Q: The target is a carrier domain-containing protein from Actinomycetes: MVEVLGRHLRRGPQDGDWAGAVLSDLGLDSMTAIELVVDIEETFDVEFPEELLVRETFATFGALAGVVRSMVSES
The starting antibody Fv is: VH: QVQLVQSGSELKKPGASVKVSCKASGYTFNTYRMNWVRQAPGQGLEWMGWILAEMDVQTYAQGFTGRFVFSLDTSVSTAYLQISSLKAEDTAVYYCARRRDGSVFKGGGGGRFAVWGQGTTVTVSS VL: DIQMTQSPSTLSASVGDRVTITCRASQSIKKRLAWYQQKPGKAPKLLIYKASNLQSGVPSRFSGSGSGTEFTLTISSLQPDDFATYYCQQSKTIRLTFGQGTKLEIK

Folding the sequences together gives this model.
């Protein structure tokens, strides 16, 4: 997850603490979030649910990683 | 039942504008991308782009970044395609389409269109 | 953008025939490919997604295969209802593209 996310951000969190990182502070905007979804689907061979294309999903690393973990577990 | 119902056929003159509507039902409108697809007479399918209400983002295919504008009215679950300065080459059937039900979590391939509107024929003639 | 090229453009066949339609991508799309059927005056109908997965309600005589840049749609025993135009579509990138279509006609 951190590696995939890093491809779409301008910077990582200071001190490398990803758990509560606010992704908008690291350069994630709405269009970049959609590009990230495509990369997630390709990397993890999953289909990202359209219902989860909401701002809350992309608010923090923890929120996004939780969604991806759930999708990988379901596959 | 997920449905997309489009507005009726339009006959327009060059230089006019048209606004095609696509009313959605049976799902959470704001979180699904609404796609637009053009098909000129006797021609193939052409993806025009999509719009997503929840994240306030949209994208247009190359060649559709000028006179073509997507919009939404979330209060009535309706997507719109507006074409300004109509040309004869805009004569086509215009479809709205969206991805299949989001209950499917397996496999890549987002962007496939399982639900389509019936199409709106726009005829531009001098 | 990724270009999708179908072959043949037109295919004539008889009921009962096995037919194959090919779709080629200008760069690898892995398995991010869908197939659609369209009859005159109607919206396209999804047949196959992720290159080989059969959409619910589609007859089992339809099958898809391939990955990377080369893909096929096969109809194992052609039925009268199958005469239509077929399109492939890539979804690897945000900017989606369709093939130009293959018209399947009665011989």

A: Every structure and binding outcome here is a computed prediction, not a measurement.

Q: Numbering runs sequentially along each chain, with H: for heavy, L: for light and no prefix for the target. What's the effect of H:T31I+H:G107Q on binding?

A: Negative, as predicted. H:T31 rests against E51, while H:G107 has no steady partner. The variant cannot be placed reliably, so contacts don't explain the decline. The starting design remains the template, the best so far.

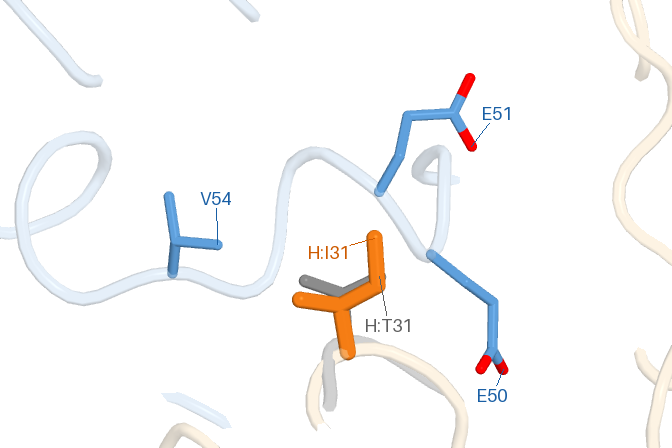
H:T31I near E50, E51 and V54, with the old side chain gray, the new one orange and target residues blue. Dashes in these pictures mark polar contacts in a single prediction; a bond that most other predictions lack is treated as absent in the text.

Q: Were the binder to carry H:Y32H+H:V57L+H:D101S, how would it fare?

A: Likely on par with the template. Histidine still meets E50 and E51 but loses tyrosine's hydrogen bond to E51. The longer leucine reaches I34 as well as S30 and M31, and serine grazes E51. Gains and losses may cancel, and nothing is kept.

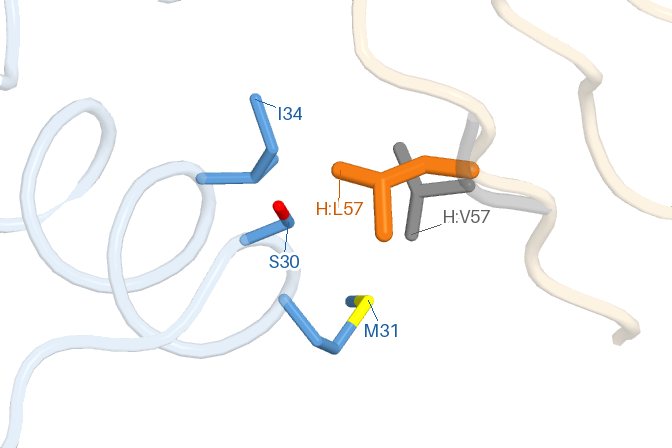
H:V57L beside S30, M31 and I34.

Q: True or false: H:Y32E+H:D101I would favor binding.

A: False; it is predicted to disfavor binding. H:D101 has no steady contact, but H:Y32 lies against E50 and E51, which could repel a glutamate. No dependable pose confirms that.

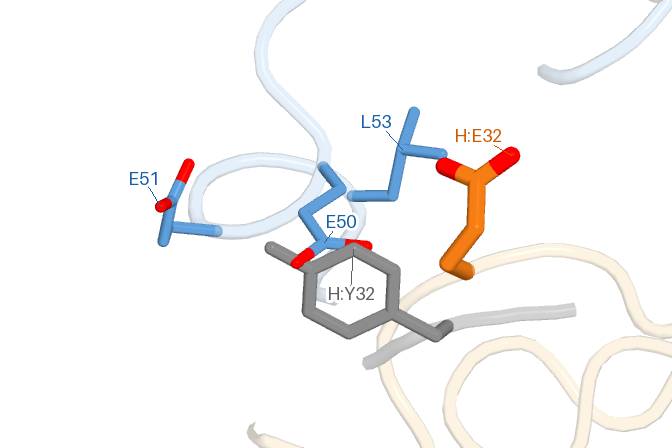
H:Y32E near E50, E51 and L53.

Q: Does H:R33W+H:F105P make this binder stickier?

A: Yes, it is predicted to be stickier, and becomes the template. In the first heavy loop, arginine's salt bridge and backbone hydrogen bond to E50 give way to tryptophan packing against I34, E50 and L53, while H:R98 picks up a bridge to E50. Covering hydrophobic surface plausibly helps. Position H:105 has no steady contact either way, though proline could contribute through loop shape.

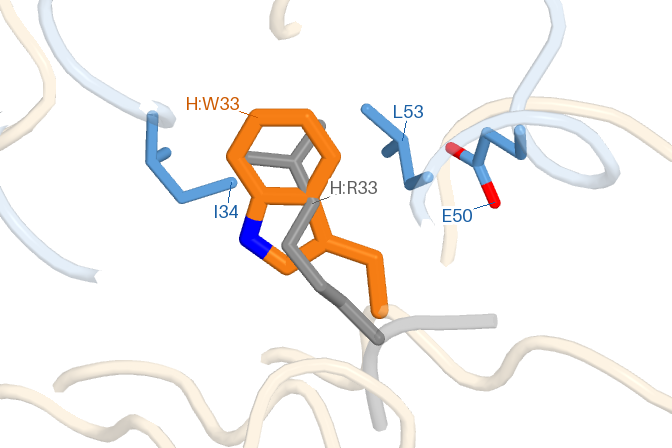
H:R33W with I34, E50 and L53.

Q: What's the effect of H:R99D+H:G108Y?

A: Strongly negative, by prediction. In the third heavy loop, H:R99 forms salt bridges with E41, E47 and E50, and the H:G108 backbone hydrogen-bonds to E47. Aspartate probably repels these acids, and tyrosine may crowd the loop, but the variant's placement is uncertain.

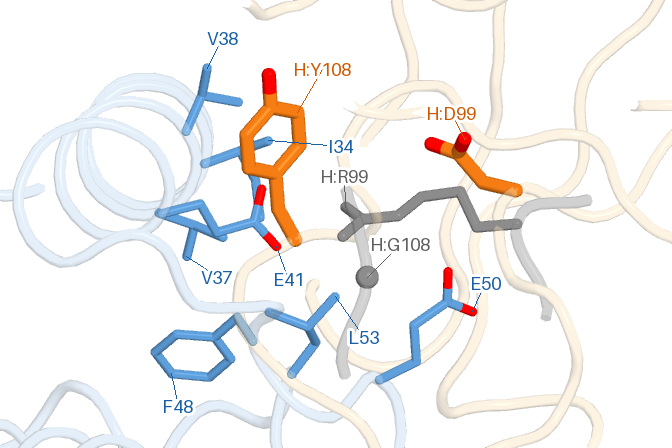
H:R99D+H:G108Y laid onto the template's pose, near E41, F48 and E50.

Q: How would the binder fare with H:T31L+H:K106S?

A: Likely worse than the template. H:T31 now touches E50, and H:K106 has no steady partner. Losing a hydroxyl and a positive charge might suit this acidic target poorly, but no trustworthy pose shows the cause.

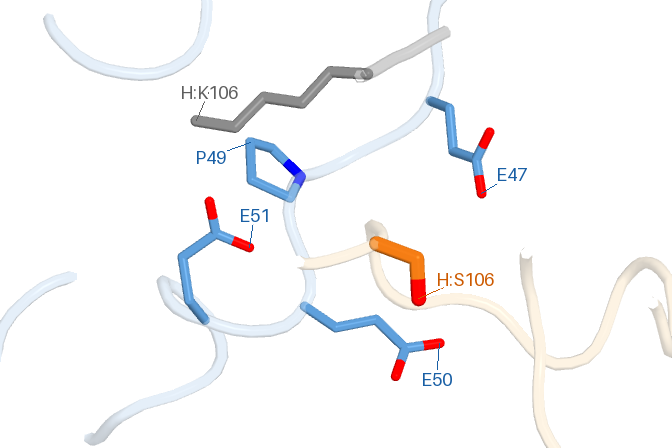
H:K106S overlaid on the template's pose, with E47, P49, E50 and E51.

Q: True or false: H:L52M+H:V57Y would favor binding.

A: False; modelled binding weakens. In the second heavy loop, methionine keeps leucine's partners, I34 and L53, while tyrosine holds M31 but trades S30 for I34. H:M55 loses packing against S30 and R55, and L:I94 loses I34, suggesting that added bulk displaces neighbors.

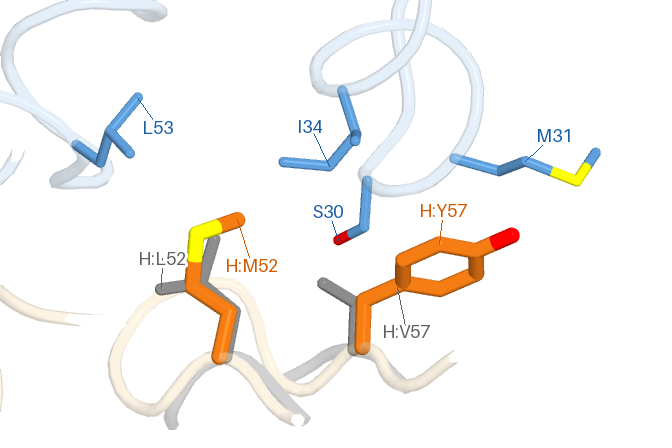
H:L52M+H:V57Y among S30, M31, I34 and L53.

Q: Does H:W33S+H:R112Y make it stickier?

A: No, far less sticky in the prediction. Serine is too small to cover I34, E50 and L53 as tryptophan does, and tyrosine removes a charge that skims E47. Lost packing is a plausible cause, though no reliable pose emerges.

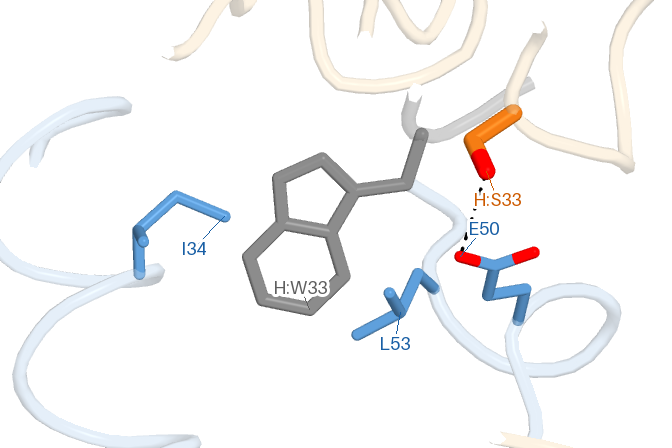
H:W33S with I34, E50 and L53.

Q: What's the effect of H:E54G+L:K30S?

A: Positive, as computed, and both enter the template. Glutamate lies against V54, whereas glycine only brushes L53, V54 and R55. In the first light loop, serine replaces a salt bridge to E42 with a hydrogen bond. Contacts don't explain the gain, though removing an acid near an acidic target may help.

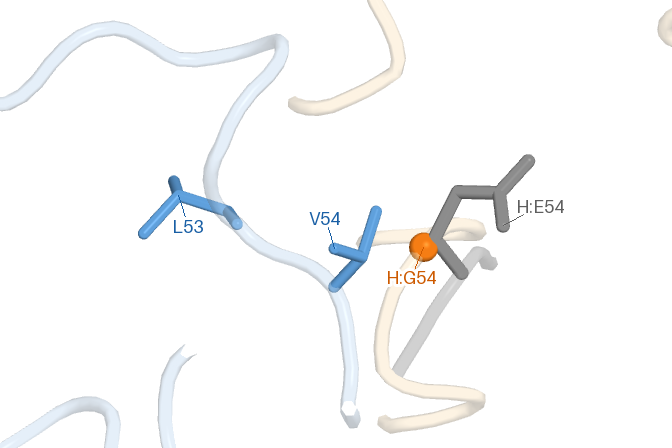
H:E54G beside L53 and V54.

Q: Were it to carry H:T31R+H:M55W+H:Q58V, how would it fare?

A: Likely far worse than the template. H:M55 nestles among S30, L53, V54, R55 and F58, where a rigid tryptophan may not fit. H:T31 meets E50 and H:Q58 grazes M31; without a credible pose, any replacement could be responsible.

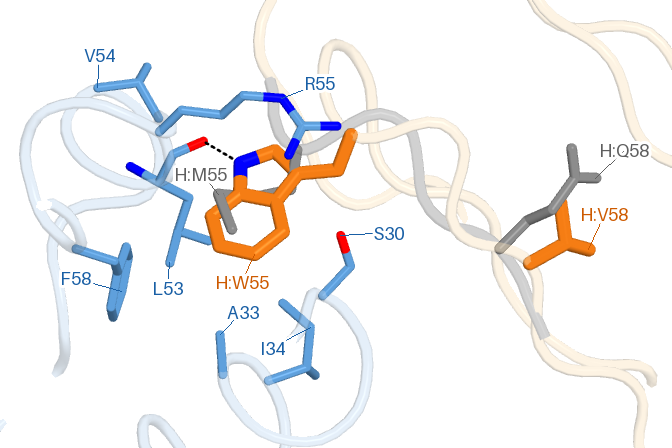
H:M55W+H:Q58V near S30, L53, V54, R55 and F58.

Q: True or false: H:K106R+H:R112A would favor binding.

A: True in the prediction, and this becomes the template. Position H:106 shifts from E74 to S75, at the target's tail. Alanine gives up a salt bridge to E47, and H:R99 loses its bridge to E50. These losses leave the improvement unexplained.

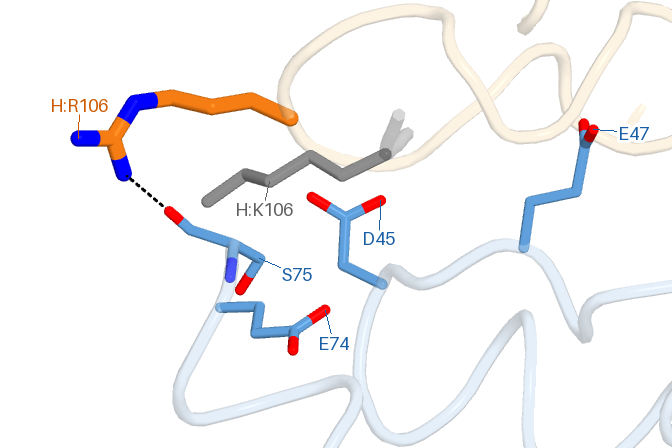
H:K106R with D45, E47, E74 and S75.

Q: Does H:L52N+H:V104S make it stickier?

A: No, it is expected to be much less sticky. Leucine presses against I34 and L53, while polar asparagine hardly reaches L53, and L:R32 loses its bridge to E41. Position H:104 has no steady partner in either form, so lost hydrophobic packing is the likelier cause.

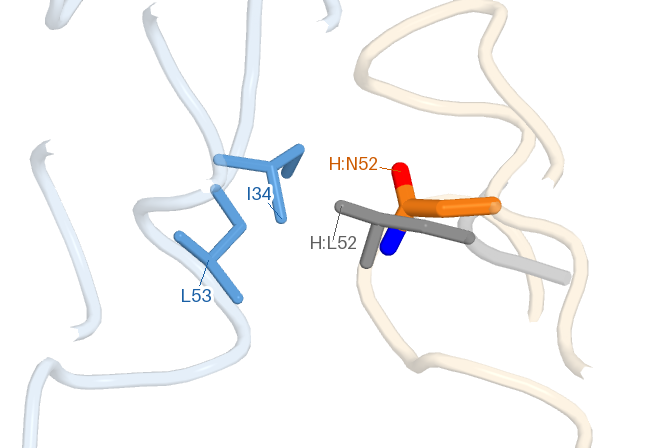
H:L52N beside I34 and L53.

Q: What's the effect of H:N30K+H:D56W+H:Q58F?

A: Strongly negative, as modelled. The original residues only skim E50, R55 and M31, respectively. New aromatic rings may crowd the rim, and tryptophan removes an acid near R55, but the pose is too uncertain to tell.

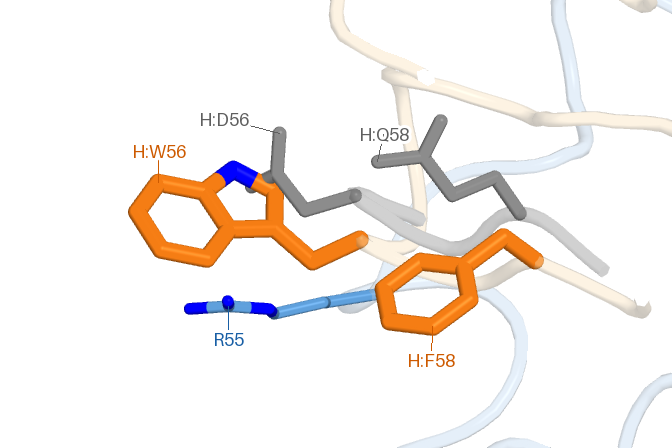
H:D56W+H:Q58F with R55.

Q: How would it fare with H:T31I+H:Y32K+H:G107H?

A: Likely better than the template, so all three carry forward. Lysine retains E50 and E51, adds V54 and a backbone hydrogen bond to E50, and offers a complementary charge. Histidine hydrogen-bonds to D45, which glycine merely brushes. H:I31 grazes E50, and H:F29 settles against E50 and E51. No replacement is isolated, and H:T31I also appears in the unfavorable first step.

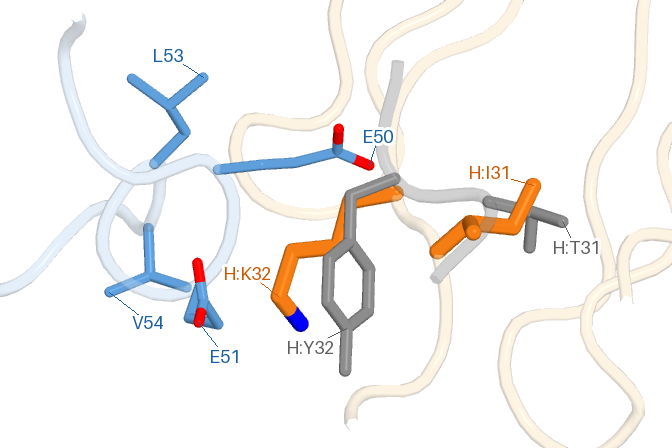
H:T31I+H:Y32K near E50, E51, L53 and V54.

Q: True or false: H:K32R+H:G108P+L:I94V would favor binding.

A: False; predicted binding is about unchanged, and the template stays. Arginine keeps E50 and E51 but loses V54, and the shorter valine loses M31. Proline meets D45 and V46 while H:H107 releases D45. A new bridge from H:R100 to E47 may help offset the losses.

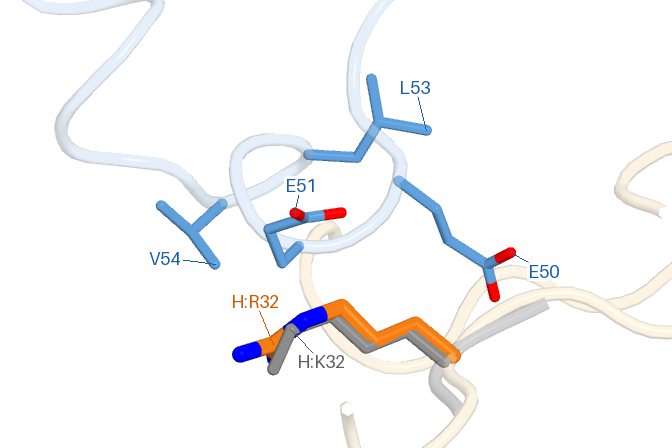
H:K32R with E50, E51, L53 and V54.

Q: Does H:G108P+L:K92Y make it stickier?

A: No, about equally sticky by prediction, so neither is kept. Proline again gains D45 and V46 as H:H107 lets go. In the third light loop, tyrosine forfeits lysine's bridge to E42 and scarcely reaches V38, suggesting that bridge is dispensable here.

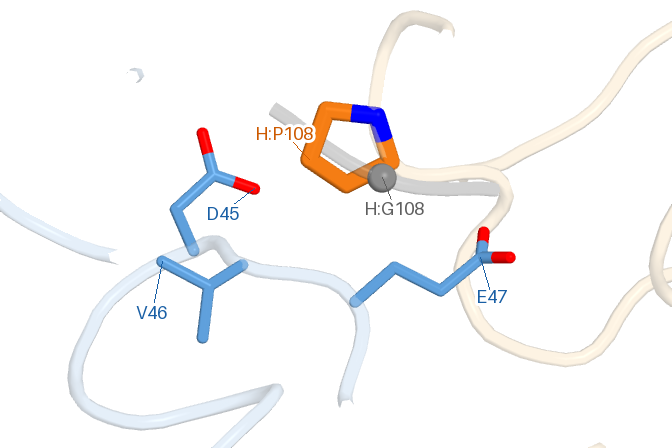
H:G108P beside D45, V46 and E47.

Q: What's the effect of H:G54V+H:V57M?

A: Strongly negative, as computed. Methionine keeps S30 and M31, and valine only grazes L53, but H:K32 loses E51 and V54, and H:M55 loses L53. Branched valine may distort a turn that glycine allows, though the longer methionine could also shift the fit.

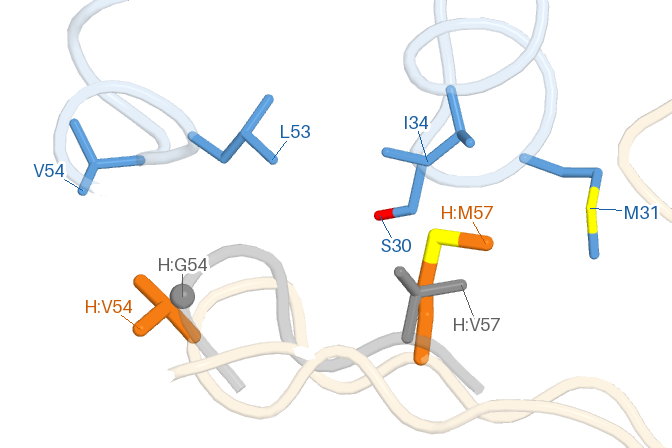
H:G54V+H:V57M among S30, M31, I34, L53 and V54.

Q: Which design is best overall?

A: The template from step 14, predicted to bind far better than the start, with moderate confidence in its interface. It carries H:T31I+H:Y32K+H:R33W+H:E54G+H:F105P+H:K106R+H:G107H+H:R112A+L:K30S.
Its sequence is: VH: QVQLVQSGSELKKPGASVKVSCKASGYTFNIKWMNWVRQAPGQGLEWMGWILAGMDVQTYAQGFTGRFVFSLDTSVSTAYLQISSLKAEDTAVYYCARRRDGSVPRHGGGGAFAVWGQGTTVTVSS VL: DIQMTQSPSTLSASVGDRVTITCRASQSISKRLAWYQQKPGKAPKLLIYKASNLQSGVPSRFSGSGSGTEFTLTISSLQPDDFATYYCQQSKTIRLTFGQGTKLEIK

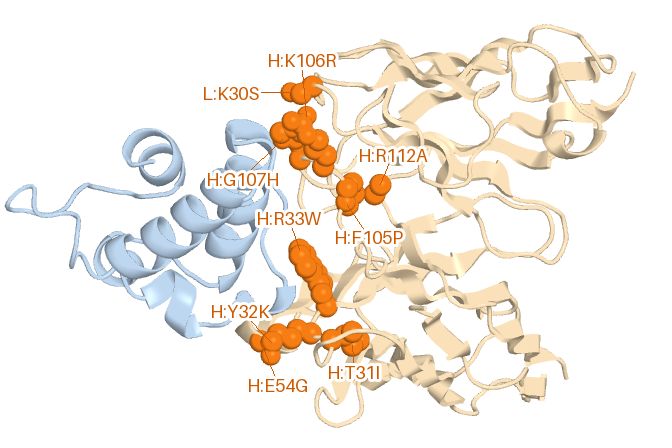
The whole final complex, target pale blue and binder pale orange, with side chains that differ from the start as orange spheres.

Q: What does this target want from a binder?

A: The predictions favor hydrophobic cover for M31, I34, L53, V54 and F58: tryptophans at H:33 and H:50, leucine at H:52, flexible methionine at H:55, and modest aliphatic side chains at H:57 and L:94.

Around that patch, they favor positive charges and hydrogen-bond partners for the acids. H:K32, H:R98 and H:R100 face E50 and E51; H:R99 and L:R32 meet E41; H:H107 and L:K50 meet D45; and L:S30 meets E42. Not every salt bridge is needed, as the designs altered at H:112, L:30 and L:92 suggest.

Because replacements come in groups, single-position lessons remain inferences. The predictions favor keeping glycine at H:54, and avoiding acids at H:32 and H:99, small polar residues at H:33 and H:52, and bulky rings from H:55 through H:58.